Q: What surface of the target does this binder cover?

A: A mostly helical face of a DUF5681 domain-containing protein from Rhodobacterales, along with the end of its chain. The surface mixes hydrophobic side chains with acidic and basic ones. The structures are all predicted, and every verdict on binding comes from computed assessments of their interfaces, not from measurement.

Q: The target sequence is: MYRSGVLVGIPRAERFAIHKLIVAERRHGGPDQAKARKDRAQAAFLISILAKDRPDDLAEAFEDALSRGPRLRERLEATLARMPESAEGLRGLM

The starting binder, a nanobody numbered sequentially along its chain, is: DVQLQESGGGLVQAGGSLRLSCAASGSLSRIYLAGWWRQAPGKEREFVARIRIRGRIILADSVKGRFTISIDSAENTLALQMNRLKPEDTAVYYCFAQDFKEYWGQGTQVTVSS

This is the structural model for those sequences.
Amino acid sequence: MYRSGVLVGIPRAERFAIHKLIVAERRHGGPDQAKARKDRAQAAFLISILAKDRPDDLAEAFEDALSRGPRLRERLEATLARMPESAEGLRGLM
Amino acid sequence: DVQLQESGGGLVQAGGSLRLSCAASGSLSRIYLAGWWRQAPGKEREFVARIRIRGRIILADSVKGRFTISIDSAENTLALQMNRLKPEDTAVYYCFAQDFKEYWGQGTQVTVSS
Repeated sequence: MYRSGVLVGIPRAERFAIHKLIVAERRHGGPDQAKARKDRAQAAFLISILAKDRPDDLAEAFEDALSRGPRLRERLEATLARMPESAEGLRGLM
Repeated sequence: DVQLQESGGGLVQAGGSLRLSCAASGSLSRIYLAGWWRQAPGKEREFVARIRIRGRIILADSVKGRFTISIDSAENTLALQMNRLKPEDTAVYYCFAQDFKEYWGQGTQVTVSS
């Protein structure tokens, strides 16, 4: 259930947000540029909300993604380079 | 890039304490995670402790209550305080740090005699 500005009862939203960062990188160099921009916008929105509502869960999801290997880390880096406010928000939770 | 140098290892009797230090050559302010892993002879490398720069700490179950991890941002160092040491803590201890890349030290030997 979603209420004004709060993601109440949505399981694993923090993991979904981090996943969108990875998917956006995959789509960036391909024919789906509009989908990549949409993925980045969705991730940015979720990160902004979750940094306030579930900061520890978001930090844990980001930490887990960083631990999965250099290829996923490269994808995260590439997308976050295009999303400086989200990158700063995530750094602040770490 | 960050280069890491461990110090503080050595020989200690069971029940004793050691403090490991890890000096970084680059700024730790851009690192997301830092920590310690260890490897005993004939065994796989195992996790010991991890700290996010914000200070959230995760310890392996085998060292909880005995080991403490900390960062000194002013001195650009990571520390591992090891108390109530046991012979099974004998290993080479590796410092690590991570942004989107992993950085590892060369390791320092800790030997706990019975």

Where do its loops sit?

A: In CDR1, binder Y32 rests against target F62, L66, R91 and M94, and binder L33 against target E63. CDR2 meets target A59, E63 and the terminal stretch from G92 to M94. CDR3 lies over target F62, L66, R73, L76, E77 and L80.

Q: Is the binder with R54L+R56H predicted to be stronger, weaker or unchanged?

A: Much weaker. Binder R54, in CDR2, lies along target G92, L93 and M94 and forms a backbone-to-backbone hydrogen bond with M94, while binder R56 has no stable contact. The variant cannot be placed reliably on the target. Both substitutions remove a positive charge, but this trial cannot separate their effects.

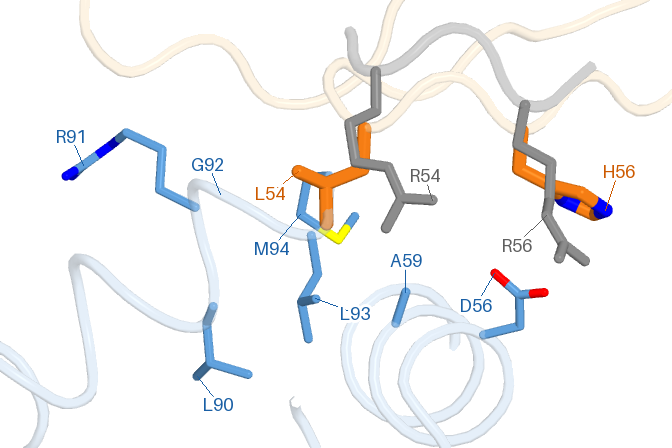
R54L+R56H, laid onto the earlier design's pose near target D56 and G92 to M94, with old side chains in gray, new ones in orange and target residues in blue. The close-ups each come from a single predicted structure, whose polar contacts are dashed; the text counts only contacts that most of the models share.

Q: How does R54L alone alter recognition of the target?

A: Predicted recognition worsens sharply. Again no dependable binding position emerges, so leucine in place of the arginine beside the target's tail is enough to do the damage without R56H.

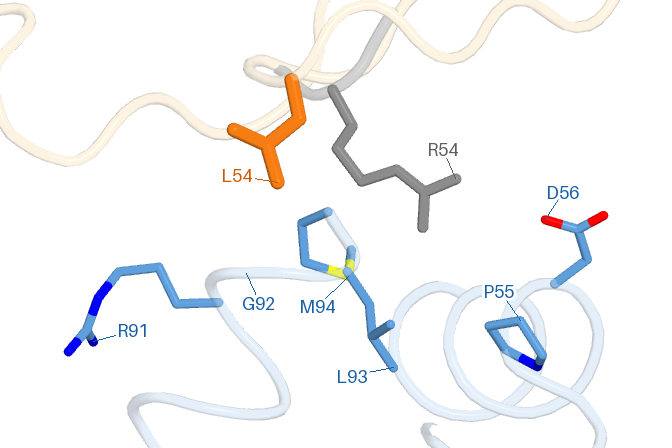
R54L, with target D56, G92, L93 and M94.

Q: Would leaving out R54A mean missing a better binder?

A: No, it is predicted to bind about the same. Alanine gives up the contacts with target G92 and L93 but still touches M94 and keeps the backbone hydrogen bond. Arginine's length and charge therefore seem dispensable, and their loss cannot account for the leucine result. The starting design remains the best design so far.

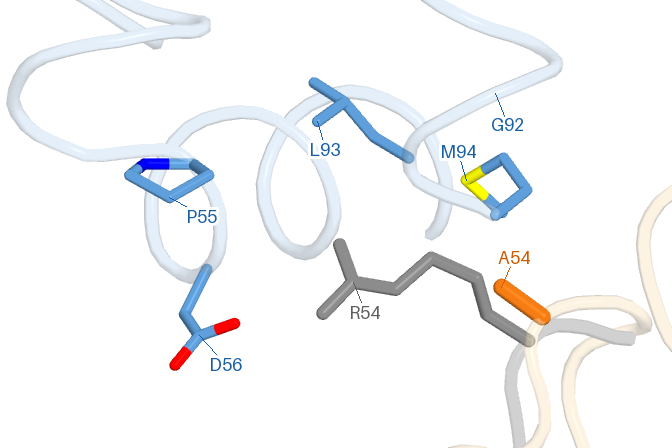
R54A, with target G92, L93 and M94.

Q: Is binding gained or reduced with R52L?

A: Greatly reduced, in the prediction. Binder R52, in CDR2, leans on target A59 and M94 and forms a salt bridge with E63. With leucine, the complex becomes uncertain. Arginine offers both a long hydrocarbon stem and a charged tip, and a shorter, neutral side chain probably cannot serve this mixed site.

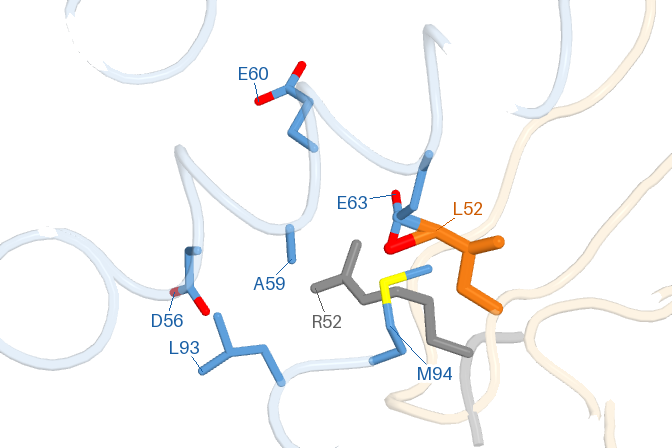
R52L, with target A59, E63 and M94.

Q: Does S29K+D99Y count as stronger, weaker or no change?

A: Weaker, by prediction. Binder S29 in CDR1 only grazes target R91, and binder D99 in CDR3 only grazes target L66 and R73, yet the variant has no reliable placement. Adding a positive charge and removing a negative one near target arginines may be unfavorable, though neither substitution is tested alone.

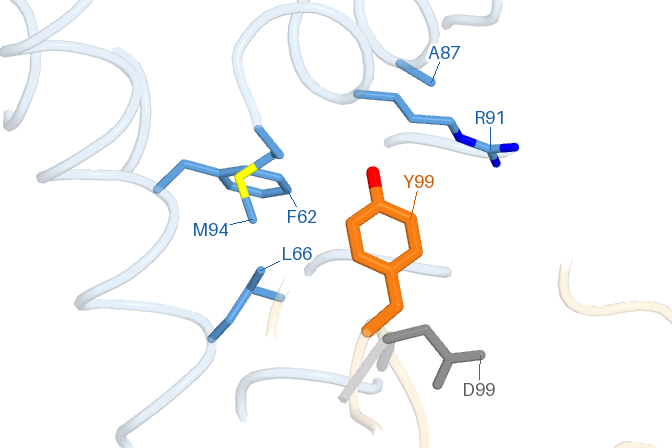
D99Y, with target F62, L66, R91 and M94.

Q: What does L33N do to recognition?

A: It is predicted to become far worse. Binder L33 sits against target E63, and with asparagine the model finds no convincing arrangement. Although glutamate is charged, its stem is nonpolar, so a hydrophobic neighbor may cover it better than a small polar amide does.

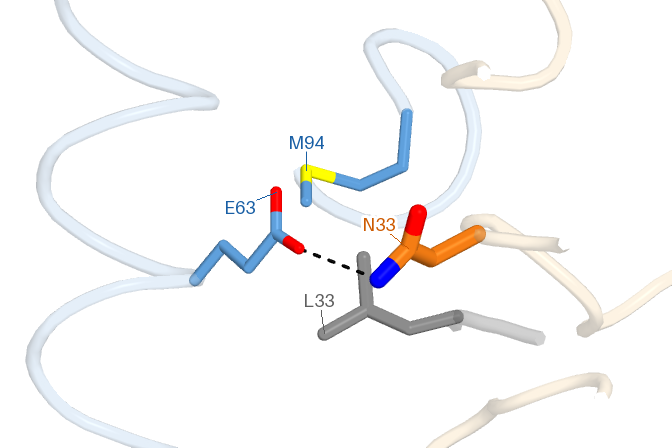
L33N, with target E63 and M94.

Q: If I skip F100K+E102Y, do I miss a better binder?

A: No, predicted binding falls steeply. In CDR3, binder F100 nestles among target F62, L66, R73, L76, E77 and L80, and its backbone hydrogen-bonds to R73. Binder E102 forms a salt bridge with that same arginine. The variant's position is unresolved. It puts a charge into a largely hydrophobic pocket and removes an ion pair, and either could contribute.

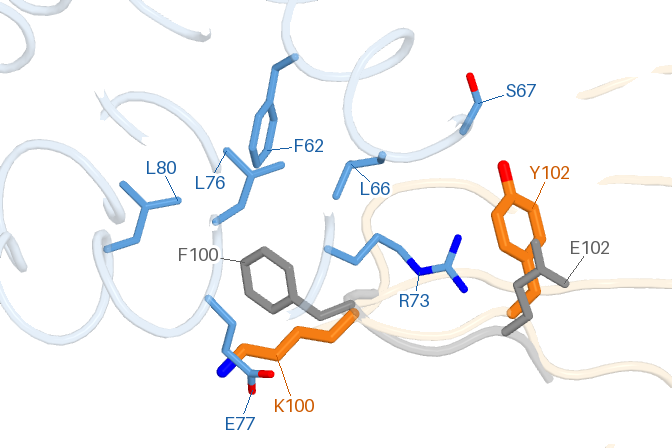
F100K+E102Y, laid onto the earlier design's pose near target F62, L66, R73 and L80.

Q: Does R54K gain or lose binding?

A: Neither; predicted binding is about level. Like alanine, lysine keeps the backbone hydrogen bond and the contact with target M94 while letting go of G92 and L93. This suggests that position 54 works mainly through its backbone. The contacts do not explain why leucine fares so badly.

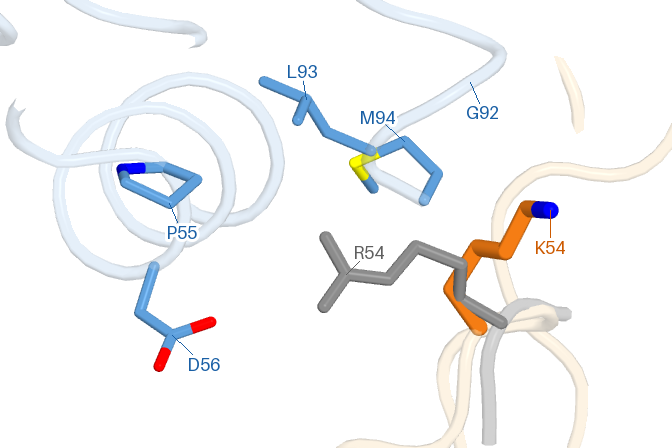
R54K, with target G92, L93 and M94.

Q: Where does S29D+F100R fall: stronger, weaker or unchanged?

A: Much weaker, as modelled, with no trustworthy placement. Binder S29 has only its faint contact with target R91 to lose, whereas F100 occupies the hydrophobic pocket. Arginine there would bring a positive charge among leucines and close to target R73. That makes it the likelier cause, but S29D cannot be excluded.

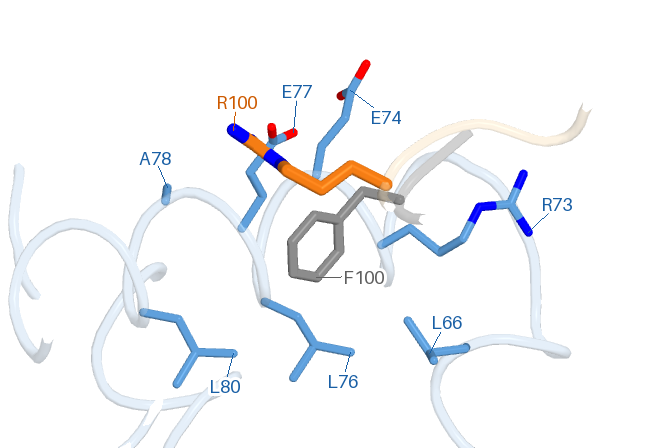
F100R, laid onto the earlier design's pose near target L66, R73, L76, E77 and L80.

Q: How does recognition respond to E102Q?

A: It is predicted to be essentially unchanged. Glutamine still lies against target R73 but cannot form the salt bridge that binder E102 makes. That ion pair evidently adds little, perhaps because water competes for it. This points toward F100K in the earlier pair, although tyrosine at 102 is never tested alone.

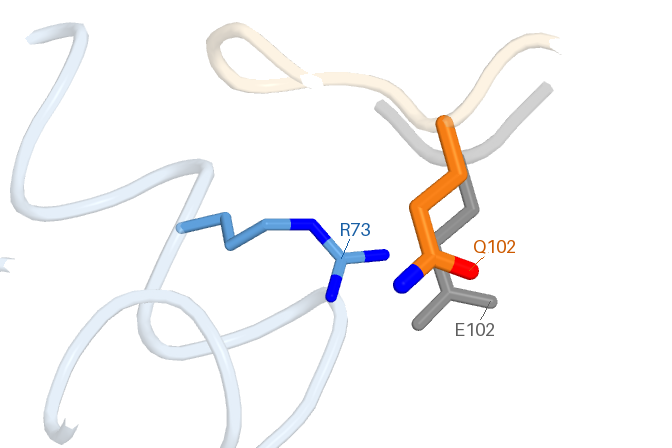
E102Q, with target R73.

Q: Would dropping I53H cost me a better binder?

A: No, expected binding is about the same. Binder I53, in CDR2, meets target M94 through a hydrogen bond between backbones, and histidine preserves it. A bond that uses no side-chain atoms can plausibly survive a considerable change in chemistry. The starting design is still the best design so far.

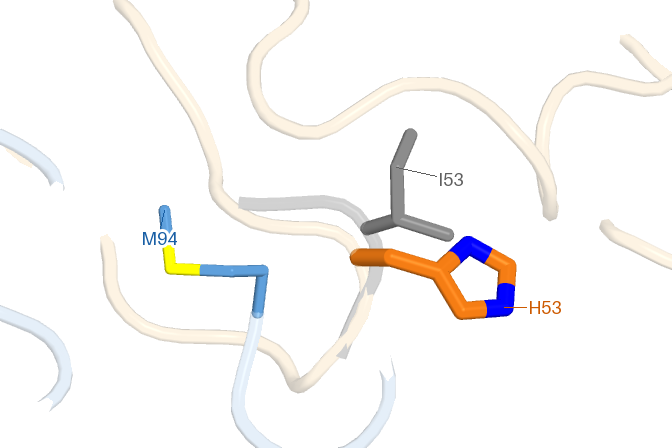
I53H, with target M94.

Q: Is binding gained or reduced with L33W+Q98M?

A: Gained, according to the prediction. Binder L33 touches only target E63, while the broad tryptophan ring also reaches L66 and M94. In CDR3, methionine keeps the contact of binder Q98 with target R73 but loses its hydrogen bond to the L66 backbone. Binder R52 also loses touch with target A59.

Wider hydrophobic coverage plausibly outweighs those losses, but the credit belongs to the pair, since neither is tried separately. Both are carried forward in the new best design so far.

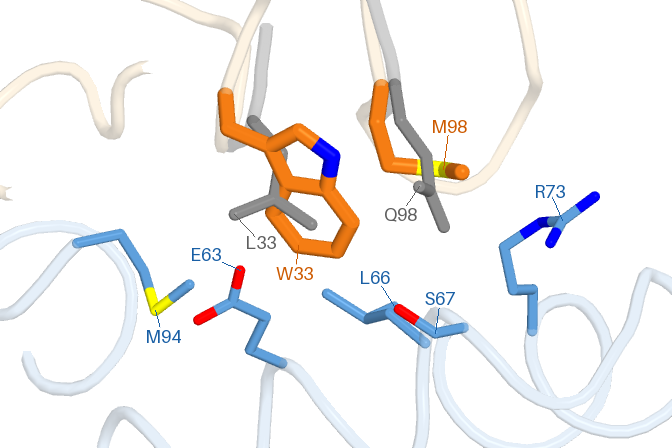
L33W+Q98M, with target E63, L66, R73 and M94.

Q: On that design, is F100L stronger, weaker or no different?

A: Much weaker in the prediction. Here binder F100 touches target L66, L76, E77 and L80, with its backbone bonded to R73. Leucine retains only the E77 contact. Hydrophobicity alone seems insufficient, and the pocket probably needs the reach and flat shape of an aromatic ring.

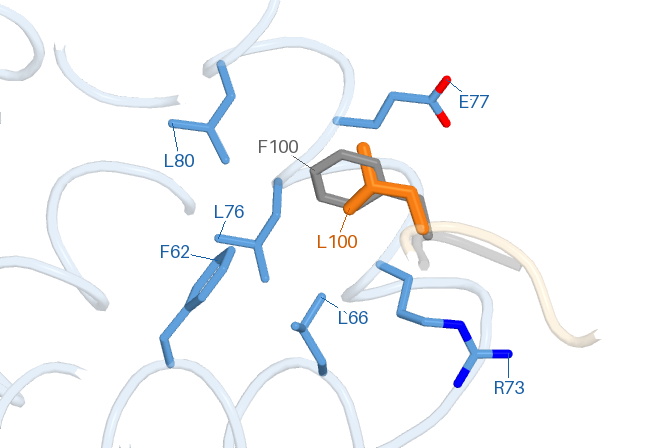
F100L, with target L66, R73, L76, E77 and L80.

Q: How does Y32V affect recognition?

A: Predicted recognition deteriorates badly. The ring of binder Y32 spans target F62, L66, R91 and M94, and with valine the binder has no well-defined position. A short, branched side chain is probably unable to bridge those residues.

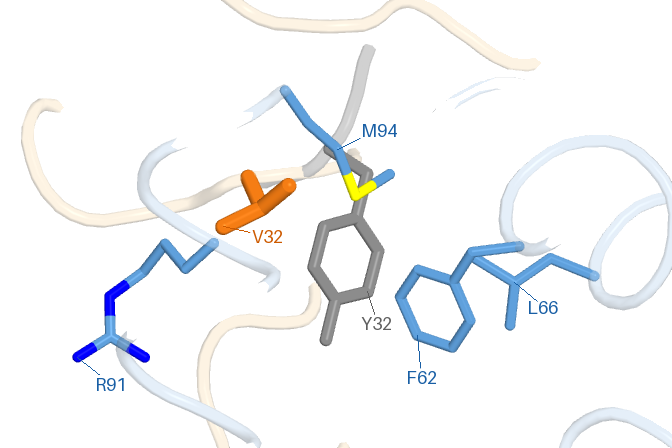
Y32V, with target F62, L66, R91 and M94.

Q: Would I miss a better binder by setting Y32F aside?

A: Yes, keep it; it is predicted to bind better. Phenylalanine holds the same contacts with target F62, L66, R91 and M94. Elsewhere, binder D99 gains a salt bridge with target R91, and binder R54 loses contact with target L93. Removing the hydroxyl may suit this mostly nonpolar patch or let R91 settle differently. Y32F joins L33W+Q98M in the best design so far.

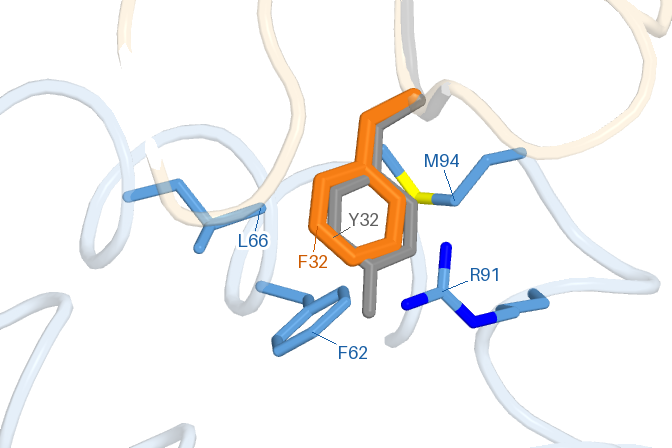
Y32F, with target F62, L66, R91 and M94.

Q: Does F100Y raise or lower binding?

A: Neither; computed binding stays about the same. Like binder F100 in this design, tyrosine touches target F62, L66, L76 and E77 and keeps the backbone hydrogen bond to R73, though it loses L80. The ring appears to be what matters, and the hydroxyl brings no evident benefit. Phenylalanine stays.

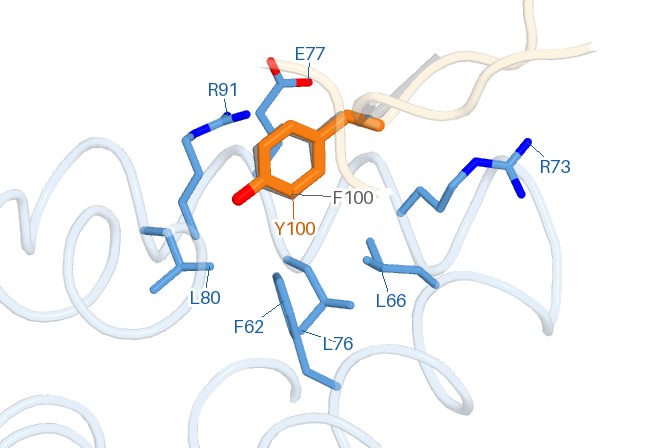
F100Y, with target F62, L66, R73, L76, E77 and L80.

Q: Is I58K stronger, weaker or no change?

A: Stronger, by prediction. Binder I58, in CDR2, merely brushes target E63, and lysine makes no lasting contact of its own. The differences appear nearby: binder R56 forms a salt bridge with target D56, and binder R52 regains target A59. The effect seems indirect, perhaps through a shift in the loop or extra positive charge facing an acidic stretch. I58K is carried into the best design so far.

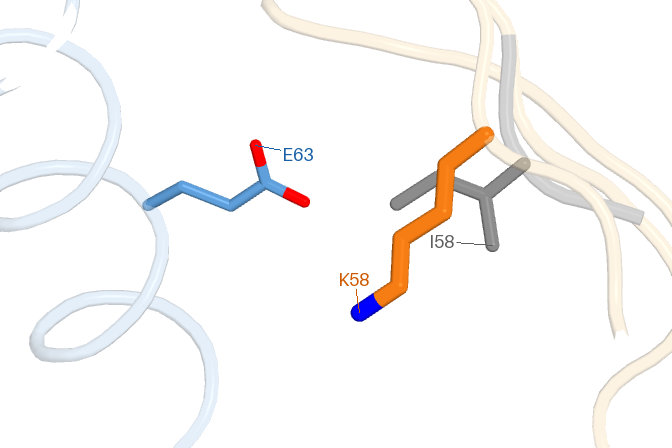
I58K, with target E63.

Q: What happens to recognition with F32R+R50Q?

A: It worsens greatly in the prediction, and no credible complex emerges. Binder F32 covers target F62, L66, R91 and M94, while binder R50, in CDR2, forms a salt bridge with target E63. The pair swaps that ring for a positive charge beside R91 and removes the bridge. Either could be harmful, and their shares are unknown.

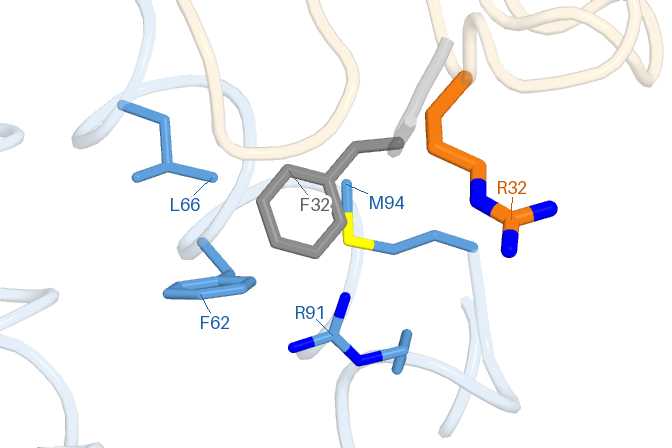
F32R, with target F62, L66, R91 and M94.

Q: Which design is the best overall?

A: The one carrying Y32F+L33W+I58K+Q98M. It is predicted to bind far better than the start, and its interface is modelled with confidence. Its sequence is: DVQLQESGGGLVQAGGSLRLSCAASGSLSRIFWAGWWRQAPGKEREFVARIRIRGRIKLADSVKGRFTISIDSAENTLALQMNRLKPEDTAVYYCFAMDFKEYWGQGTQVTVSS

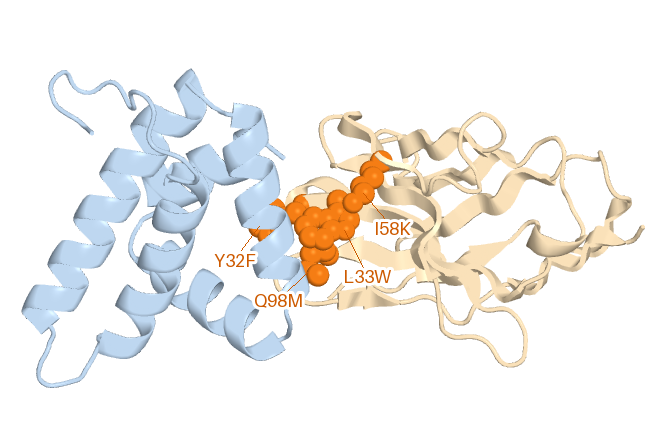
The whole final complex, with the target in pale blue, the binder in pale orange and side chains that differ from the start as orange spheres.

Q: What does this target want from a binder?

A: The predictions favor aromatic rings over its hydrophobic face. Binder position 100 takes phenylalanine or tyrosine in the pocket around target F62, L66, L76 and L80. Position 32 does best with phenylalanine, against target F62, L66, R91 and M94. Tryptophan at 33 extends the coverage and is favored together with methionine at 98.

Along the acidic stretch, they favor positive charge: arginine at binder 52 paired with target E63, and lysine at 58, which appears to act indirectly. The best design also pairs binder R50 with target E63, binder R56 with target D56 and binder D99 with target R91, though none of these bridges is tested alone. Binder 53 and 54 hold target M94 through their backbones and accept some variety, and position 102 can do without its charge.

The predictions argue against valine at 32, asparagine at 33, and leucine at 52, 54 or 100. Positively charged side chains at 32 or 100 also look unfavorable, although that evidence comes only from paired substitutions.